Side-chain swaps in an antibody Fv against ribosomal protein bS18

The target is the bacterial small ribosomal subunit protein bS18.

Target sequence: MKRIISKKSNRIFKPKPCFFHVEKIKYIDYKDVELVSKYINNHGKILSSKITGNCAKHQRLISNVIKRARIMALIPFISERIRK

Starting Fv, numbered sequentially along each chain: VH: EVQLLESGGGLVQPGGSLRLSCAASGFTSGYDLESWVRQAPGKGLEWVSSILLSGGATYYADSVKGRFTISRDNSKNTLYLQMNSLRAEDTAVYYCARTNLFVYVPDPSSYVWGQGTTVTVSS VL: QAVLTQPASLSASPGASASLTCTLRSGINVGLRSIYWYQQKPGSPPQYLLRYLSEARKQQGSGVPSRFSGSKDASANAGILLISGLQSEDEADYYCMILKNNILVFGGGTKLTVL

A model of the two together, with the target as the first chain:
């Protein structure tokens, strides 16, 4: 009758899903600059997962997308104060 | 503040050509997107073409591909739209607009519209 | 089918609030897109009102009163322009826009009547 595995125990251990999980978003086009810019600060640096709320998987996806956009010269490589 | 001023509109016969200009004052950023947006009489806003100042990538609405060419003279801070093979449905007020693709890029060079220049294509 | 859908018209009384919606097509997530709002009065070019991505990432247009504000309704996949304390000069056409794949995509516009 027990309860090899408790449903409540599993729910307690699960971290809050990131936005990408909740919305079932599988990819972001690196060429869509305005969308990609959501995840960088005003100096062109990638925002930390603490700020974005992304899980590790989707934070890596975003980081790779941004790095690709930088290589294609669609967004800046470096953080410069002159952007203000 | 950035200001945009269009010119070059007029009356032209179908099949004709016209070149629009948009003179800009103020700063530019390589991540500014400069666009032509048109509005037919009594209709809504329709995107026509854009050029990204960094690298010069160009974009066209399907309705104008092959007929219109967007370009920019950076030394004059001026945007152009060469319109060939004009049709009656190209009749509209043409606005130039500047947008920045980065949500964090500070104004003032972003999100500005010109006053418009009128193109009428009729026989 | 349309990328952005706006109601064709909306009426509200002076002093009241108007809530203008801009619904994105299925497949485009409102949470990922900045929603741009423009006001256009007859005979004039569109004027930039504001941009809303999130409360932390929004921008008011130059000279635009704070009674104009943006928000989103995630459950409806929609951007919202709220105009509080309506004045007669707020009577205008209102367009939403997004940047998608580096092009401008406009809604069909909402004619706001203040009466």
């Amino acid at each position: 009758m027990k309860r090899i595995i408790s449903k409540k125990s599993n729910r307690i251990f699960k971290p809050k899903p990131c936005f990408f999980h909740v919305e079932k978003i599988k990819y972001i086009d690196y060429k869509d600059v305005e969308l990609v810019s959501k995840y960088i600060n005003n100096h062109g640096k990638i925002l930390s997962s603490k700020i974005t709320g992304n899980c590790a998987k989707h934070q890596r996806l975003i980081s790779n997308v941004i790095k690709r956009a930088r290589i294609m010269a669609l967004i800046p490589f470096i953080s410069e104060r002159i952007r203000k | 503040e950035v200001q945009l001023l269009e010119s070059g509109g007029g009356l032209v016969q179908p099949g004709g050509s016209l070149r629009l200009s948009c003179a800009a004052s103020g700063f530019t950023s390589g991540y500014d997107l400069e666009s032509w947006v048109r509005q037919a009489p009594g209709k809504g806003l329709e995107w026509v073409s854009s050029i990204l100042l960094s690298g010069g990538a160009t974009y066209y609405a399907d309705s104008v591909k092959g007929r219109f060419t967007i370009s920019r003279d950076n030394s004059k801070n001026t945007l152009y739209l060469q319109m060939n093979s004009l049709r009656a449905e190209d009749t509209a007020v043409y606005y130039c607009a500047r947008t920045n693709l980065f949500v964090y890029v500070p104004d003032p060079s972003s999100y500005v519209w010109g006053q418009g220049t009128t193109v009428t294509v009729s026989s | 089918q349309a990328v952005l859908t706006q109601p064709a018209s909306l009426s509200a009384s002076p002093g009241a609030s108007a809530s203008l919606t801009c619904t994105l097509r299925s497949g485009i997530n409102v949470g990922l897109r900045s929603i741009y709002w423009y006001q256009q009065k007859p005979g004039s070019p569109p004027q930039y009102l504001l941009r809303y991505l999130s409360e932390a990432r929004k921008q008011q247009g130059s000279g635009v009163p704070s009674r104009f504000s943006g928000s989103k309704d995630a459950s409806a996949n929609a951007g919202i322009l709220l105009i509080s304390g309506l004045q007669s000069e707020d009577e205008a056409d209102y367009y939403c826009m997004i940047l998608k794949n580096n092009i401008l995509v406009f809604g069909g516009g909402t004619k706001l009547t203040v009466l």

Nothing here has been measured: all structures and outcomes are computed predictions.

Design 1. Light-chain N102F replaces a CDR-L3 asparagine that hydrogen-bonds to the backbone of target K31 and V33 and rests against V33. With N102F in place, the target is predicted to be engaged worse than by the starting design. The variant cannot be placed reliably, so its contacts are unknown, but phenylalanine's inability to make those side-chain hydrogen bonds is a likely cause.

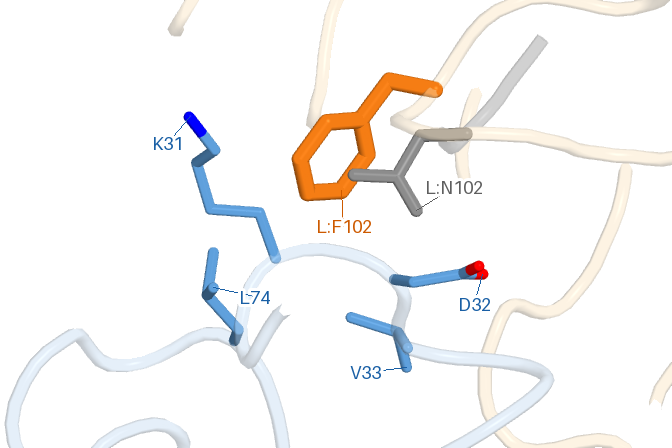
Light-chain N102F beside target K31, D32, V33 and L74, with the old side chain gray, the new one orange and target residues blue. Throughout, dashed lines are the polar contacts of just the one model drawn; a bond that most other predictions lack is treated as absent in the text.

Design 2. Light-chain Y36I alters a CDR-L1 tyrosine that only grazes target E34. The Y36I variant suffers a large loss of predicted affinity. No dependable model of the complex emerges, and so faint a contact hardly explains the drop. The ring may support neighbouring loops, or its hydroxyl may matter to E34.

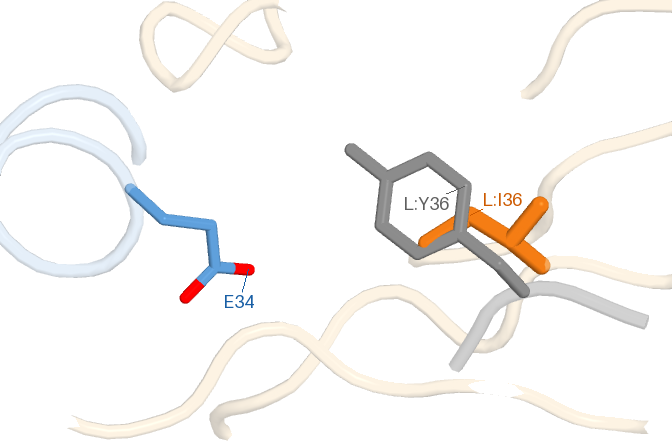
Light-chain Y36I beside target E34.

Design 3. Light-chain R33Y exchanges a CDR-L1 arginine that forms a salt bridge with target D32. When R33Y is introduced into the best design so far, still the starting Fv, predicted binding declines. The new arrangement is uncertain, but a neutral tyrosine probably cannot make up for the charge pair.

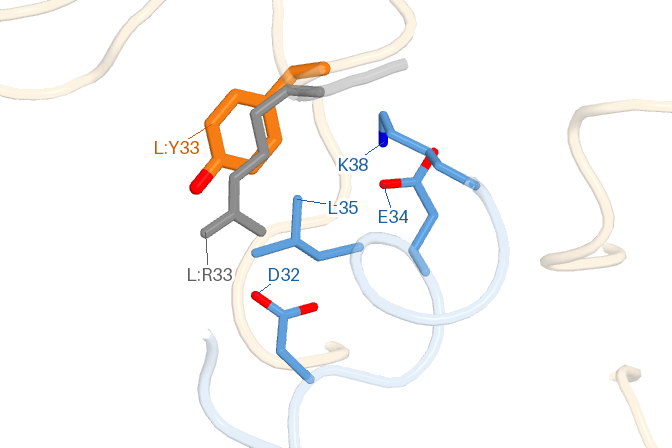
Light-chain R33Y with target D32, E34, L35 and K38.

Design 4. Light-chain L99F changes a CDR-L3 leucine lying against target E34. With this swap, the binder ends up binding worse in the prediction. The model is too uncertain to assign new contacts; perhaps the larger, rigid ring fits poorly beside the glutamate.

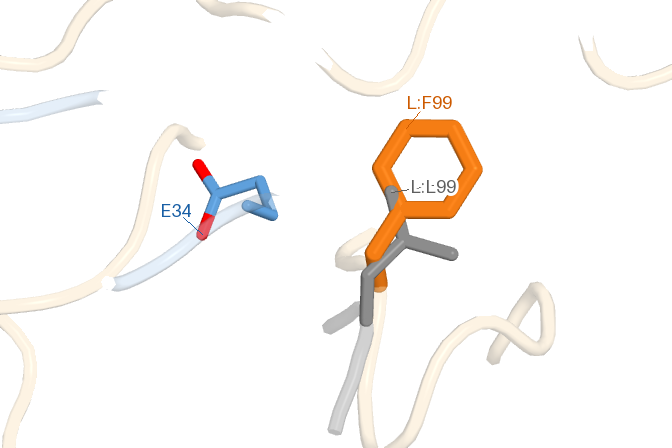
Light-chain L99F beside target E34.

Design 5. Heavy-chain G30K adds a side chain to a CDR-H1 position with no consistent target contact. G30K is expected to strengthen the complex, and it is carried forward. The lysine forms a salt bridge with target E80, while heavy-chain Y31 gains a hydrogen bond to E80 and heavy-chain F102 meets target I82. Charge pairing plausibly draws this target loop against the heavy chain.

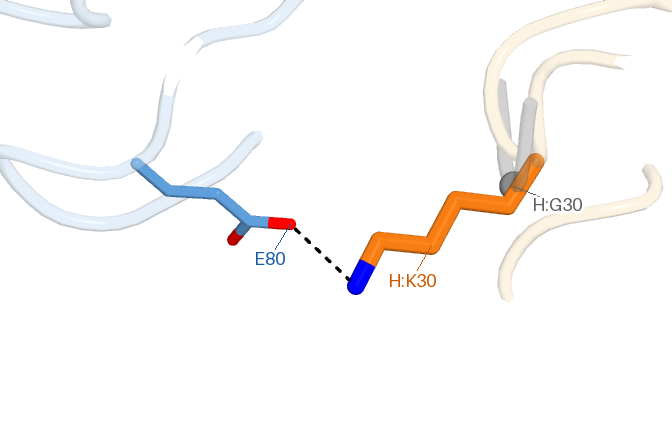
Heavy-chain G30K beside target E80.

Design 6. Heavy-chain Y104S shortens a CDR-H3 residue whose ring contacts target I40, N41, N42 and I82. With Y104S in place, the target is predicted to be engaged about as well as by the best design so far, and the tyrosine stays. Serine hydrogen-bonds to the backbone of target S37 and I40, and heavy-chain L101 gains contact with target E34. These additions may offset the lost aromatic surface.

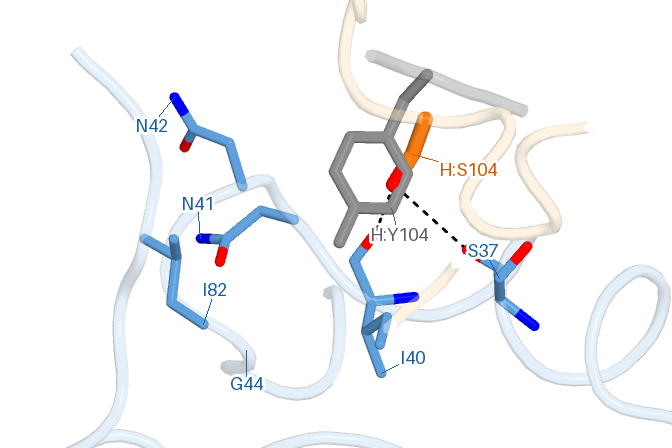
Heavy-chain Y104S with target S37, I40, N41, N42 and I82.

Design 7. Heavy-chain G55T replaces a CDR-H2 glycine that has no lasting contact with the target. The G55T variant gains predicted affinity and becomes the best design so far. Threonine merely brushes target M72, A73 and L74, while heavy-chain S54 loses its hydrogen bond to the A73 backbone. The threonine methyl may suit this nonpolar patch, although the contacts do not clearly explain the gain.

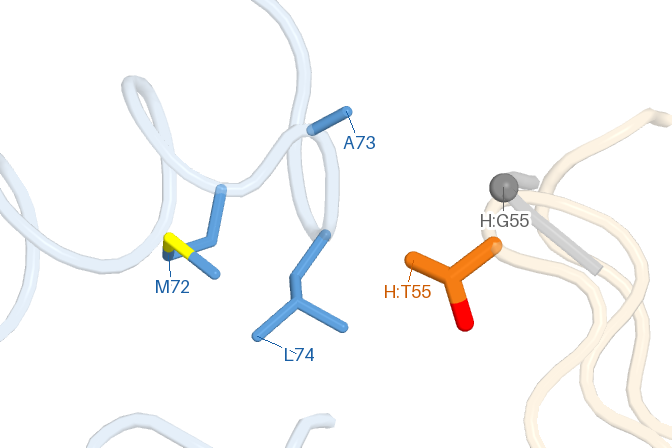
Heavy-chain G55T with target M72, A73 and L74.

Design 8. Heavy-chain V105I enlarges a CDR-H3 valine that leans on target R83. When V105I is introduced into the best design so far, predicted binding improves, and the swap joins G30K and G55T. Isoleucine touches target I82 as well as R83, and heavy-chain F27 also settles against R83. The extra carbon probably fills spare room while preserving the branched shape.

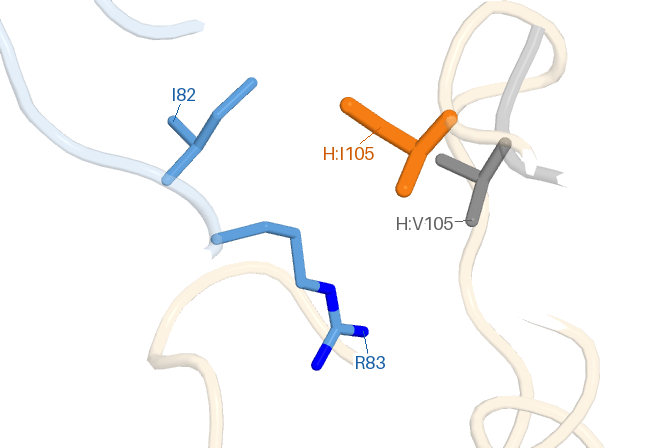
Heavy-chain V105I beside target I82 and R83.

Design 9. Heavy-chain L101M changes a CDR-H3 leucine that contacts target V33 and E34 and hydrogen-bonds through its backbone to target S37. With methionine, the binder ends up binding about as well as before in the model, and the swap is not kept. Those contacts all persist. Heavy-chain S54 regains its bond to the target A73 backbone, while heavy-chain Y104 loses touch with target N42. A flexible nonpolar chain seems able to stand in for leucine.

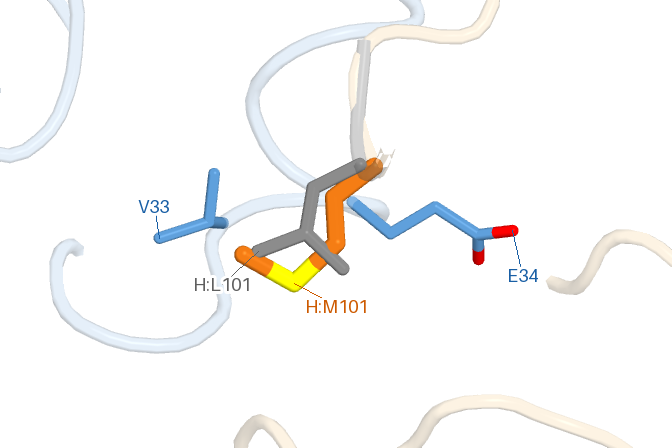
Heavy-chain L101M beside target V33 and E34.

Design 10. Heavy-chain L101Y puts tyrosine in place of the same leucine, which touches target V33, E34 and S37. L101Y is expected to weaken the complex greatly. The position keeps its contacts, and heavy-chain S54 again bonds to target A73. However, heavy-chain F102 parts from target V33, and heavy-chain V103 loses both its packing and its backbone hydrogen bond with target S37. The ring appears to displace its neighbours in the loop.

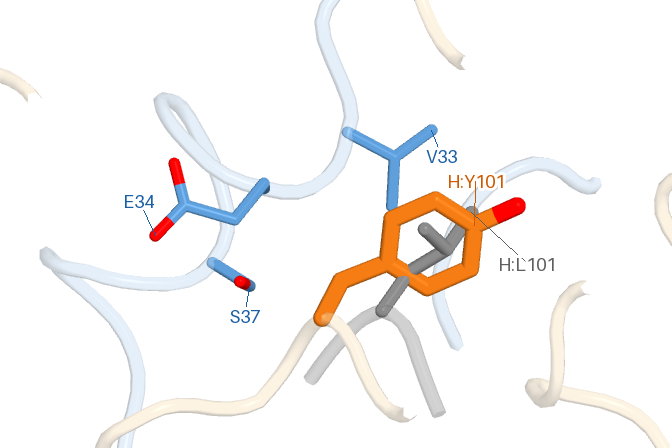
Heavy-chain L101Y with target V33, E34 and S37.

Design 11. Light-chain R57Y replaces a CDR-L2 arginine that hydrogen-bonds to the backbone of target K38 and I40. With R57Y in place, modelled engagement of the target is worse than for the best design so far. Tyrosine only skims target K38 and L47. Heavy-chain L101 also loses packing against target E34, as do heavy-chain V103 and Y104 against target S37. Arginine's reach and multiple hydrogen-bond donors probably suit the backbone carbonyls better.

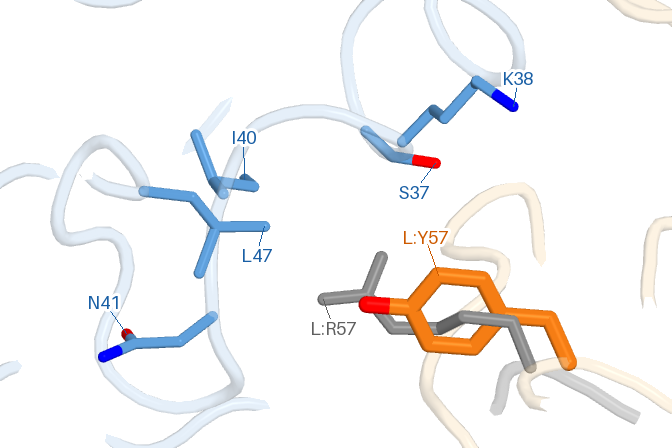
Light-chain R57Y with target S37, K38, I40, N41 and L47.

Design 12. Heavy-chain S54R lengthens a CDR-H2 residue in faint contact with target A73 and L74. The S54R variant shows a large fall in computed affinity. Arginine bonds to the A73 backbone, lies against target P76 and forms a salt bridge with target E80, while heavy-chain F102 reaches target I40. Yet heavy-chain Y31 separates from target L74 and I75, and heavy-chain L101 from target E34. The lost packing may outweigh everything gained.

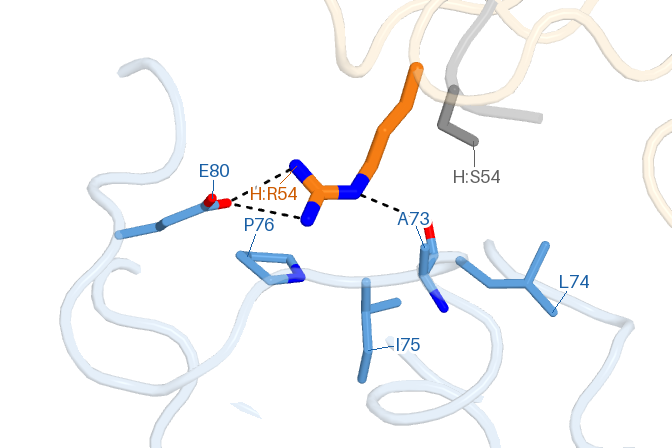
Heavy-chain S54R with target A73, L74, I75, P76 and E80.

Design 13. Heavy-chain V103H alters a CDR-H3 valine that nestles against target E34, S37 and K38, with a backbone hydrogen bond to S37. When V103H is introduced into the best design so far, predicted binding declines. Histidine touches and hydrogen-bonds to E34 but gives up S37 and K38, and heavy-chain Y104 also leaves S37. A compact side chain likely lets the loop approach this target helix more closely.

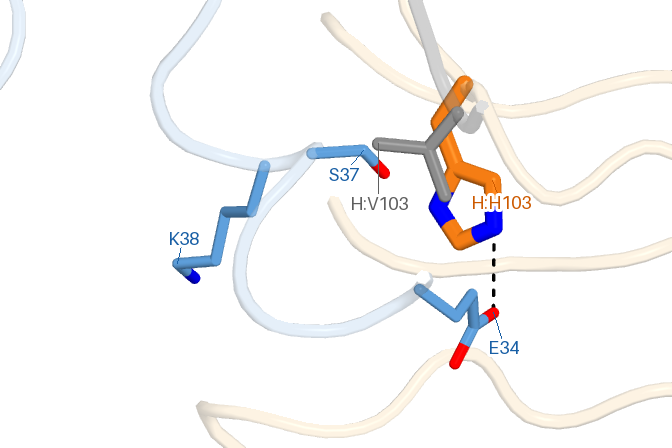
Heavy-chain V103H with target E34, S37 and K38.

Design 14. Heavy-chain S110E exchanges a CDR-H3 serine that hydrogen-bonds to target R83. With glutamate here, the binder ends up binding worse in the prediction. A salt bridge to R83 forms, but heavy-chain V103 loses its packing against target S37. The longer side chain may shift the loop, or the charge pair may not repay the cost of shedding water.

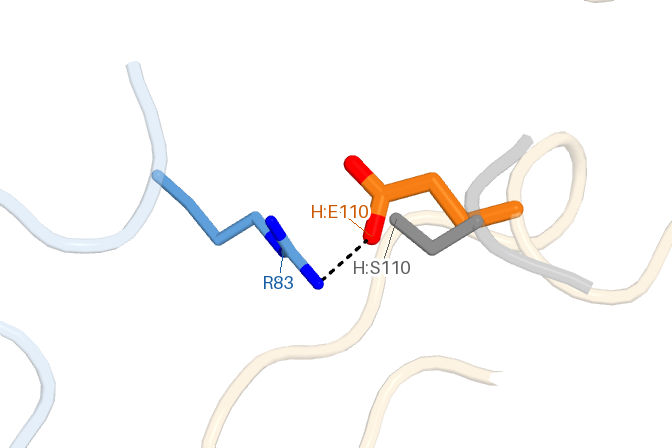
Heavy-chain S110E beside target R83.

Design 15. Heavy-chain L101F replaces the CDR-H3 leucine that meets target V33 and E34 and bonds through its backbone to target S37. L101F is expected to leave the complex much weaker. Those contacts survive, and heavy-chain S54, F102 and Y104 gain contacts with target A73, I40 and L47, respectively. As with tyrosine, though, heavy-chain F102 loses V33 and heavy-chain V103 loses its hold on S37. Since methionine is tolerated, the likely problem is the rigid ring, with or without a hydroxyl.

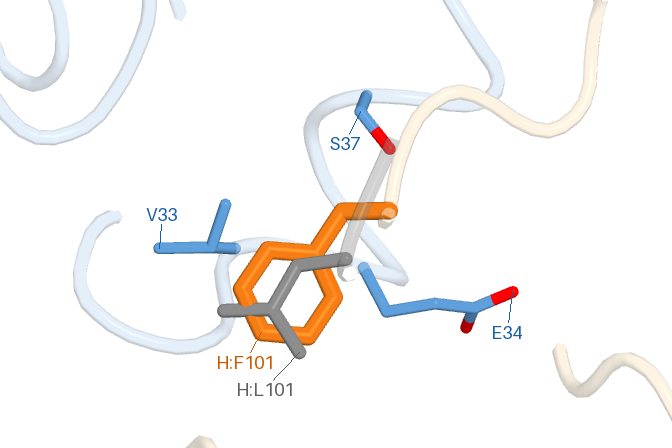
Heavy-chain L101F with target V33, E34 and S37.

The best design overall carries heavy-chain G30K, G55T and V105I. It is predicted to bind far better than the starting Fv, and its interface is modelled with moderate confidence.

Final sequence: VH: EVQLLESGGGLVQPGGSLRLSCAASGFTSKYDLESWVRQAPGKGLEWVSSILLSTGATYYADSVKGRFTISRDNSKNTLYLQMNSLRAEDTAVYYCARTNLFVYIPDPSSYVWGQGTTVTVSS VL: QAVLTQPASLSASPGASASLTCTLRSGINVGLRSIYWYQQKPGSPPQYLLRYLSEARKQQGSGVPSRFSGSKDASANAGILLISGLQSEDEADYYCMILKNNILVFGGGTKLTVL

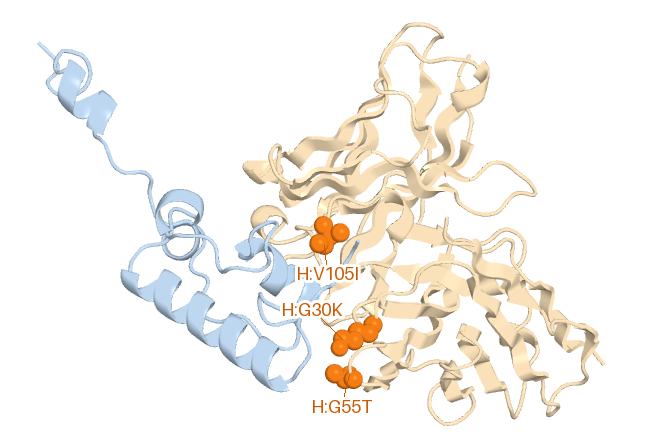
The whole final complex, with the target pale blue, the binder pale orange and the side chains of heavy-chain G30K, G55T and V105I as orange spheres.

Against bS18, the predictions favor a CDR-H3 that lies close along target V33 to K38. Heavy-chain 101 does best as leucine or methionine and 103 as compact valine, both with backbone hydrogen bonds to target S37, while 104 accepts tyrosine or serine. In the light chain, they favor keeping positive R33 opposite target D32, Y36 and L99 beside target E34, and the hydrogen-bonding side chains of R57 and N102 facing the target backbone.

The predicted gains lie along target M72 to R83. They come from lysine at heavy-chain 30 near target E80, although its salt bridge is not evident in the final model, threonine at heavy-chain 55 against target L74, and isoleucine at heavy-chain 105 against target I82 and R83. The heavy-chain choices to avoid are aromatic rings at 101, histidine at 103, arginine at 54 and glutamate at 110: each makes a new interaction in the model while disturbing packing already in place.